Student: A tyrosine stands out at this site, in a helix just after an arginine, offering both a ring and a hydroxyl. It belongs to a bacterial CoA-binding domain-containing protein, our target: MSKTLVVGASTNPGRYSNTAIRRLVDNNIETTAFGIRGGTVSGVQIKDNLVDFQNIDTVTLYLSPKNQKEYYQQVVDLKPKRVIFNPGTENPEFYKILENAGIAVEVSCTLVLLATGQY

The starting minibinder is: DDDDFDEFDFDDEAFQERLLIHAFMMAAKAKNWKKVLKQFKEVIKKFTEKQIKKIFKKAVKKLKKKDKKKGKKLEKMEDKILKFLKKKLGLKD

This is the structural model for those sequences.
């Protein structure tokens, strides 16, 4: 079973990252979360340090390109199989970094992938 | 700073429009496109039929650029998708 890390996680139910965590858990996907504010969503603890995560298959981004910049190397160091760029997070600079590291880039939407059975 | 960290919510029309564009594009690939679109009922309800038609046309255009065959398939689905949204998902004129 693949493990997912939600980057940009929030306890605010009005945020799509919050919806993403809830939908991932509802789909029986092992889910972890990184965010600058703590808390818990559907039993998933939000942690504030990316180095604390291991064995991540999929990173799903809920950060703007601006906020992605400080995490480029840390995401690469997680060695995920893929990184999903949700709507509004598209970042060609980061695509090149990931591709050079052998990490698949998926420009899509996690909520849609879950709904279509394509996650 | 907090607002910059997670920029997406349900009340952001620009994000909601992009989310729906992706949902419509994936409907052309889905075995059960009705099940897909039901997941976005609350987002769909925030738009008028006129707005949804514009969003759908953007999705068709974007999909045609990536896969012309799938884009044409999606374009042909417009009437049945709109009928479904009106009858089942609460889309209003």

Tutor: Every structure and binding effect we discuss is computed, not measured. Each swap alters the binder, and each mutant is compared with the running best.

Student: The starting design has no reliable pose, so its contacts are unknown. Would you keep or drop F8Y in its first helix with K38S in its third?

Tutor: Either way; predicted binding hardly shifts. Y8 rests on target G88 and hydrogen-bonds to its backbone, while S38 finds no lasting partner. The starting design remains the running best.

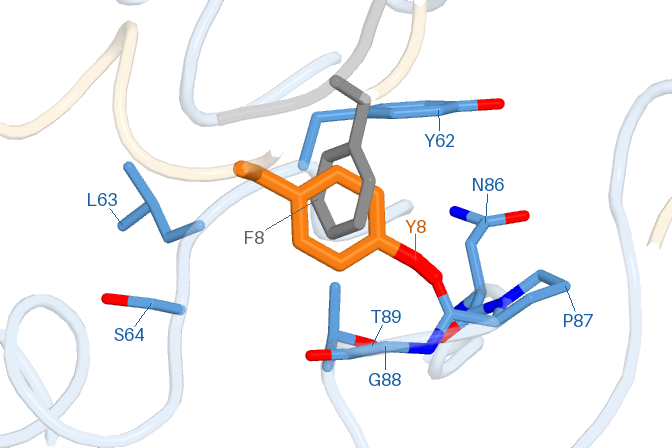
F8Y near target Y62, P87 and G88, with the old side chain gray, the new one orange and target residues blue. These views use one predicted model apiece and draw its polar contacts as dashes; only those that persist from model to model count as bonds in the text.

Student: Does Q39N, shortening a third-helix amide whose contacts are also unknown, leave affinity intact?

Tutor: No, predicted affinity drops. With no trustworthy pose before or after, contacts cannot explain why.

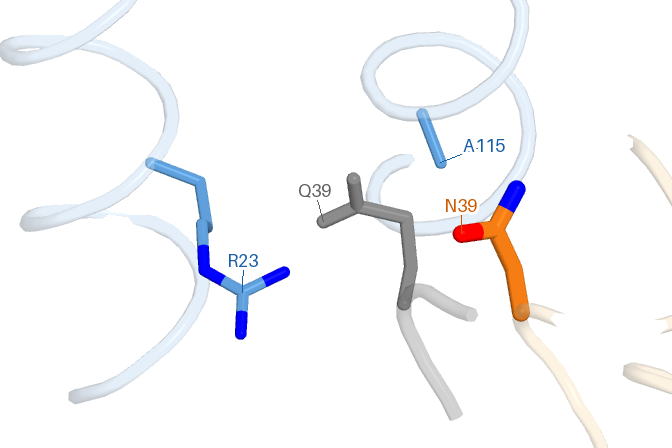
Q39N with target R23 and A115.

Student: Still without a pose, take F5E in the first helix and D12E in the second. Does that mutant outperform the running best?

Tutor: Yes, it is predicted to outperform it by far, and both swaps carry forward. E12 packs against target R15 and Y16, forming a salt bridge with the arginine and a hydrogen bond to the tyrosine's backbone. E5 only grazes target I36. Glutamate's extra reach may help at position 12, but the credit belongs to the pair.

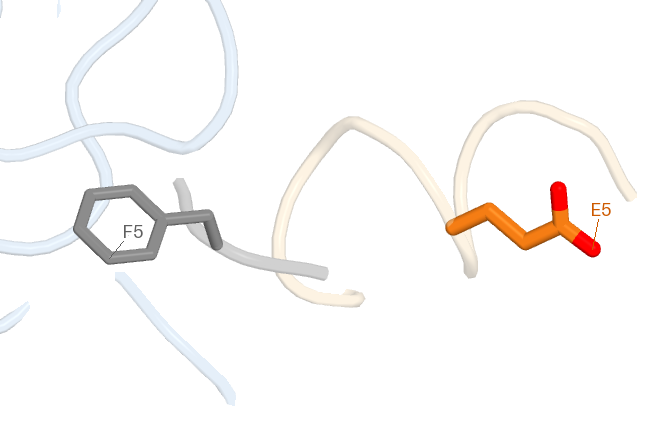
F5E, with no target residue close enough to be drawn.

Student: Binder D9, in a loop, lies against target S64, and V43, in the third helix, against target Y16. Keep or drop D9H with V43F?

Tutor: Drop it; predicted binding suffers badly, and no reliable pose remains. Phenylalanine may crowd the tyrosine, or histidine may fit poorly beside the serine.

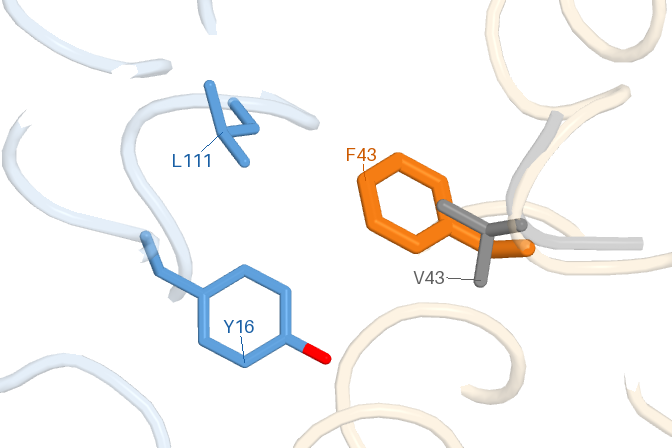
V43F with target Y16 and L111.

Student: Binder E12 holds target R15 and Y16. Binder Q39 hydrogen-bonds to target R23 through its own backbone, and to the backbone of target A115, which it also packs against. Does E12Y with Q39Y leave affinity intact?

Tutor: No, predicted affinity falls steeply, and the pose becomes uncertain. Tyrosine cannot supply E12's negative charge, and either ring may be too bulky.

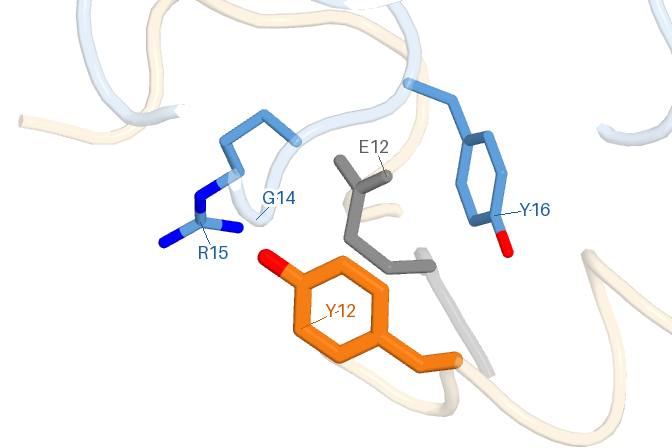
E12Y with target G14, R15 and Y16.

Student: Binder F10 sits in a loop against target Y62 and T89, while N32, in another loop, has no stable contact. Does F10I with N32D outperform the running best?

Tutor: No, it underperforms in the prediction. I10 touches target G88 instead, and D32 stays unengaged. Binder L19 and M26 pick up contacts, but binder F8 loses its packing on target G35 and its hydrogen bonds to S64 and N67. Perhaps the ring at position 10 helps seat its neighbours.

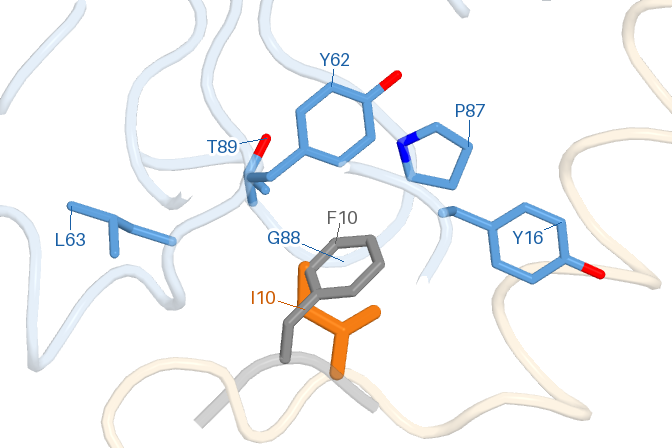
F10I with target Y62, G88 and T89.

Student: Binder F15, in the second helix, nestles among target Y16, Y62, P87, C109 and L111. D3, in the opening loop, just brushes target R15. Keep or drop D3E with F15N?

Tutor: Drop it; predicted binding is far weaker, with no dependable pose. A small polar amide probably cannot fill that hydrophobic pocket, though D3E changes alongside it.

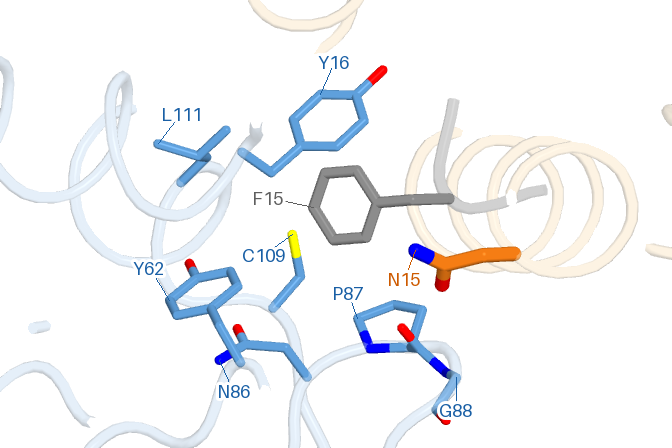
F15N with target Y16, Y62, P87, C109 and L111.

Student: From those same contacts, does D3K with F15Q, a longer amide, leave affinity intact?

Tutor: No, predicted affinity again plunges, and the pose is unresolved. Position 3 carries opposite charges in these mutants, so their shared loss of the F15 ring is the likelier cause.

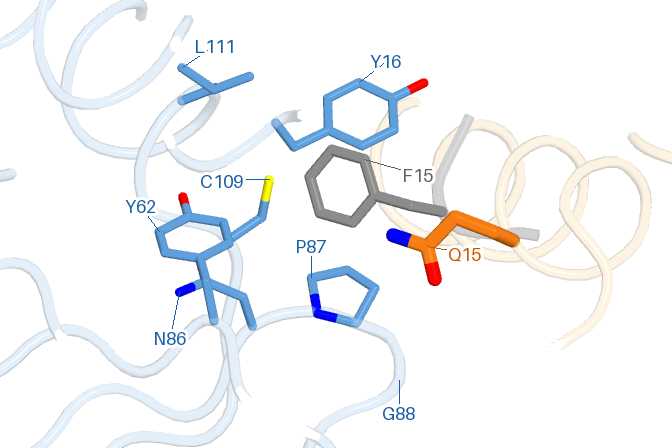
F15Q with target Y16, Y62, P87, C109 and L111.

Student: Now pair F10I, replacing the ring on target Y62 and T89, with D6V, at a first-helix position without a steady partner. Does it outperform the running best?

Tutor: No, it is predicted to underperform. V6 skims target R15. I10 packs on target Y62 and G88, and its backbone hydrogen-bonds to R15. Binder Q39 loses its bond to target R23, and binder F8 again lets go of target G35 and S64. That repetition points toward F10I, though it never appears alone.

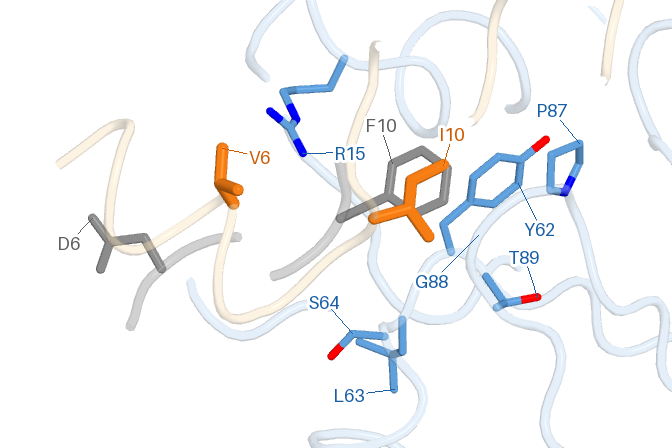
F10I and D6V with target R15, Y62, G88 and T89.

Student: Binder H22, in the second helix, leans on target S108 and C109. Keep or drop H22Q?

Tutor: Keep it; predicted binding improves, making this the running best. Q22 hydrogen-bonds to the backbone of target C109. A flexible amide plausibly reaches that loop backbone better than a rigid ring does, and this swap has no companion to share the credit.

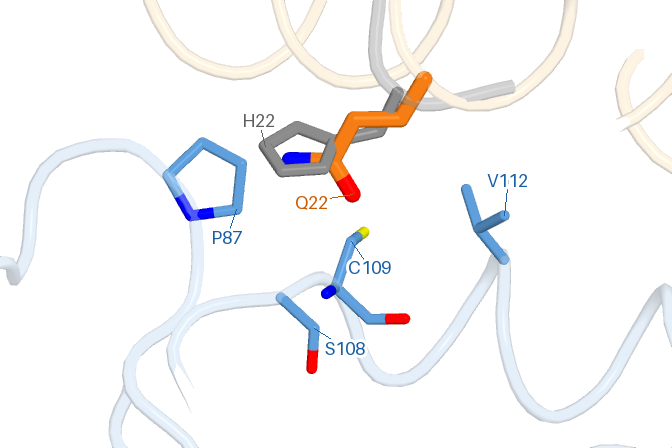
H22Q with target P87, S108, C109 and V112.

Student: Binder F10 now touches target Y62, L63 and T89, and D3 has no persistent contact. Does D3E with F10W leave affinity intact?

Tutor: No, predicted affinity drops sharply, and the binder cannot be placed reliably. If position 10 is responsible, it needs phenylalanine's particular shape, with tryptophan too large and isoleucine a poor match.

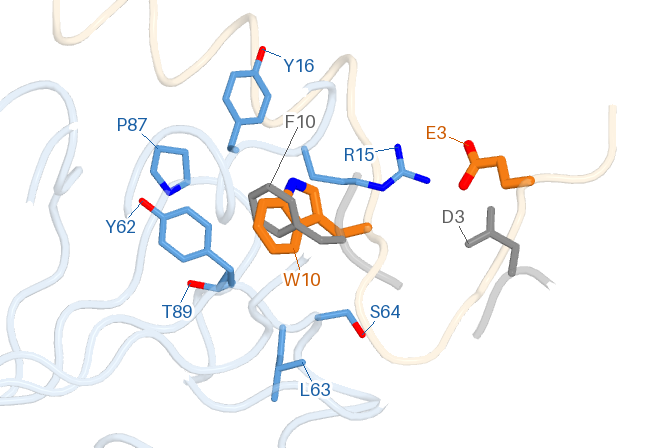
F10W and D3E with target R15, Y62, L63 and T89.

Student: Binder L19, in the second helix, packs against target C109 and L111. Does L19M outperform the running best?

Tutor: No, it is predicted to underperform by a wide margin. M19 keeps target C109 but trades L111 for Y16. Farther away, binder E7 takes over E5's salt bridge to target R15 and loses target I36 and N67. Branched leucine probably fits here more snugly, so hydrophobicity alone seems insufficient.

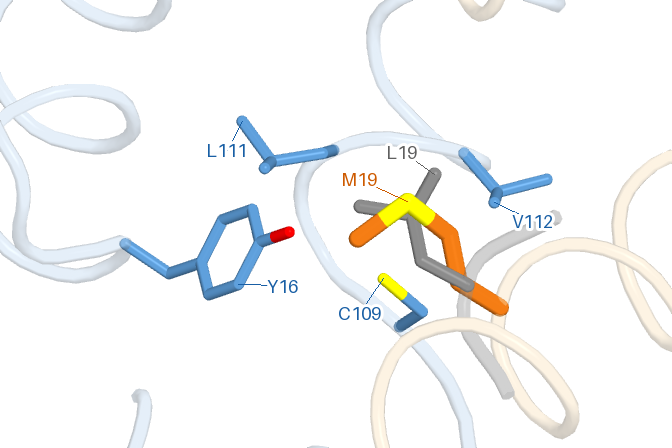
L19M with target Y16, C109, L111 and V112.

Student: Binder M26, in the second helix, covers target V112 and T116, and V36, in the third, also meets T116. Keep or drop M26E with V36D?

Tutor: Drop it; modelled binding suffers greatly, and the pose moves. Both acids still touch target T116, but E26 leaves V112 for Q118, and binder E5 loses its salt bridge to target R15. Placing charges against this largely nonpolar patch probably costs them water without supplying a countercharge.

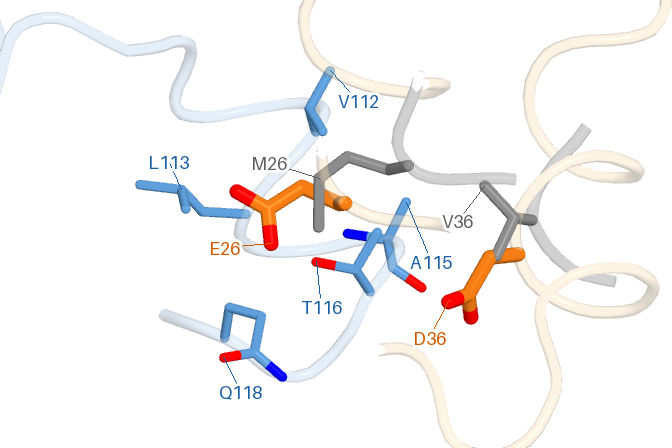
M26E and V36D with target V112, T116 and Q118.

Student: Binder E5 now hydrogen-bonds to target S10 and forms a salt bridge with R15. Binder F8 fills a pocket of target G8, F34, G35, I36 and L63, its backbone bonding to S64 and N67. Does E5Q with F8M leave affinity intact?

Tutor: No, predicted affinity falls a long way, leaving no credible pose. The mutant removes both a charge and a pocket-filling ring, and either loss could be responsible.

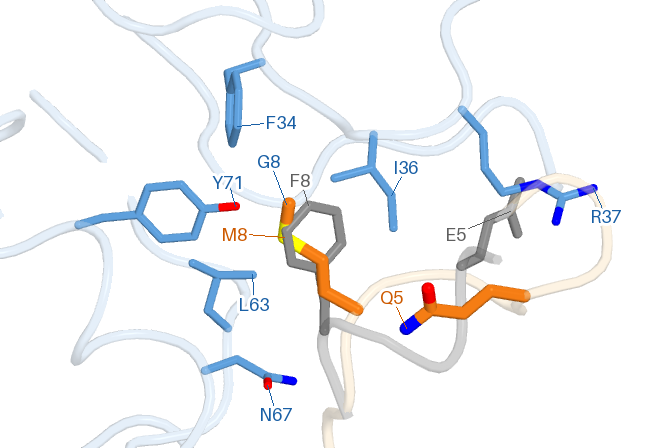
F8M and E5Q with target G8, F34, I36, R37 and L63.

Student: Take F8Y in that same pocket, with A30Q at a loop position lacking regular contact. Does it outperform the running best?

Tutor: Yes, it outperforms in the prediction, and both swaps carry forward. Y8 packs on target G8, A9, I36 and L63, keeps the backbone bond to S64, and hydrogen-bonds to the backbones of A9 and I36. Q30 reaches target T116. The hydroxyl may satisfy polar groups lining the pocket, though Q30 could contribute too. Earlier, F8Y lay by target G88 with no predicted gain, so its value may depend on the surrounding pose.

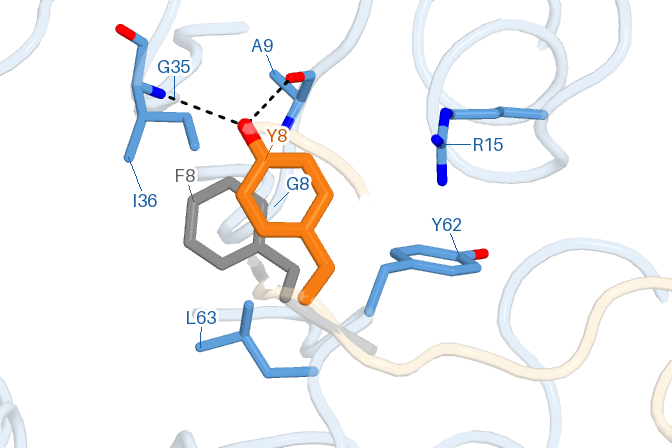
F8Y with target G8, A9, I36 and L63.

Student: Binder D6 now forms a salt bridge with target R15, while Q16, in the second helix, packs on and hydrogen-bonds to target Y16. Keep or drop D6F with Q16E?

Tutor: Drop it; predicted binding is much weaker. E16 preserves the tyrosine contacts, but the pose shifts as F6 enters the pocket at target G8, I36 and L63 that binder Y8 had filled. Binder E5 loses target S10 and R15, while binder D4 switches from target R37 to R15. A competing ring seems to pull the first helix out of register.

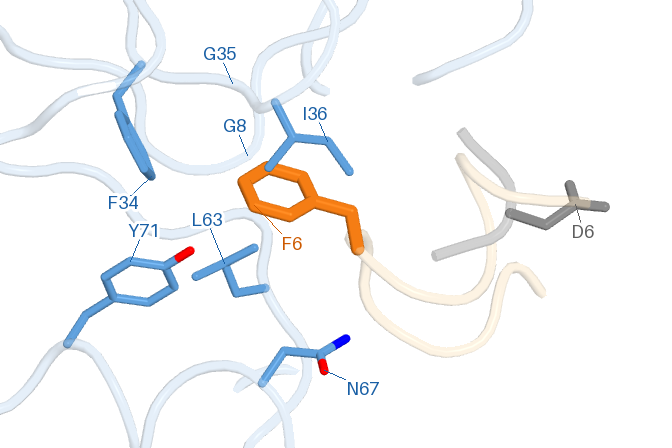
D6F with target G8, F34, I36, L63 and N67.

Student: Does D6F alone, replacing that same partner of target R15, leave affinity intact?

Tutor: No, predicted affinity again drops heavily. F6 occupies the same pocket, also touching target Y71, the pose shifts, and binder E5 loses the same partners. So D6F is damaging even without Q16E, probably by sacrificing a salt bridge and displacing its neighbours.

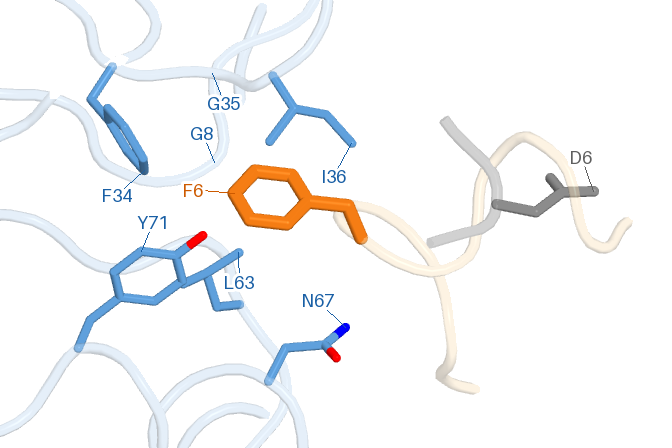
D6F with target F34, I36, L63, N67 and Y71.

Student: Which design is best overall?

Tutor: The one carrying F5E, F8Y, D12E, H22Q and A30Q. It has a confidently modelled interface and is predicted to bind far better than the start: DDDDEDEYDFDEEAFQERLLIQAFMMAAKQKNWKKVLKQFKEVIKKFTEKQIKKIFKKAVKKLKKKDKKKGKKLEKMEDKILKFLKKKLGLKD

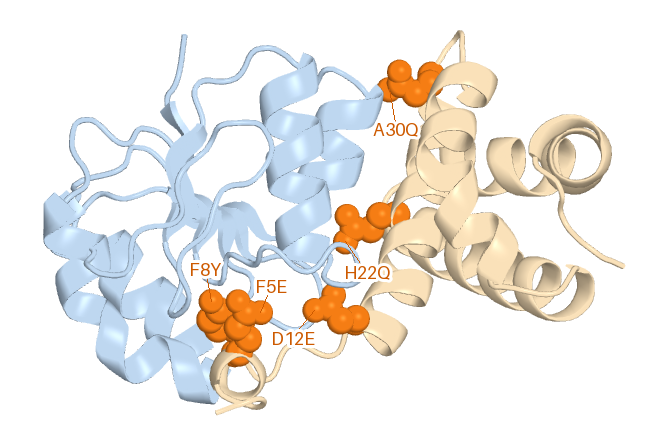
The final complex, with the target pale blue, the binder pale orange and side chains that differ from the start as orange spheres.

Student: What does this target want from a binder?

Tutor: The predictions favor well-fitted rings: binder Y8 in the pocket by target A9, I36 and L63, F10 against target Y62 and T89, and F15 among target Y16, Y62, P87 and L111. They favor acids at binder positions 4, 5, 6 and 12, facing target R37 and R15, and glutamine at 22 for the backbone of target C109. Binder Q16 and V43 flank target Y16, while binder R18, never varied, pairs with target E90.

Along the target helix from L111 to T116, they favor nonpolar packing from binder L19, M26, V36 and F40, with Q39 bonding to the backbone of target A115.

They disfavor methionine at binder position 19 and a competing phenylalanine at 6. On less certain evidence from paired swaps, they also disfavor polar residues at 15, acids at 26 and 36, resizing F10, and bulky rings at 12, 39 or 43.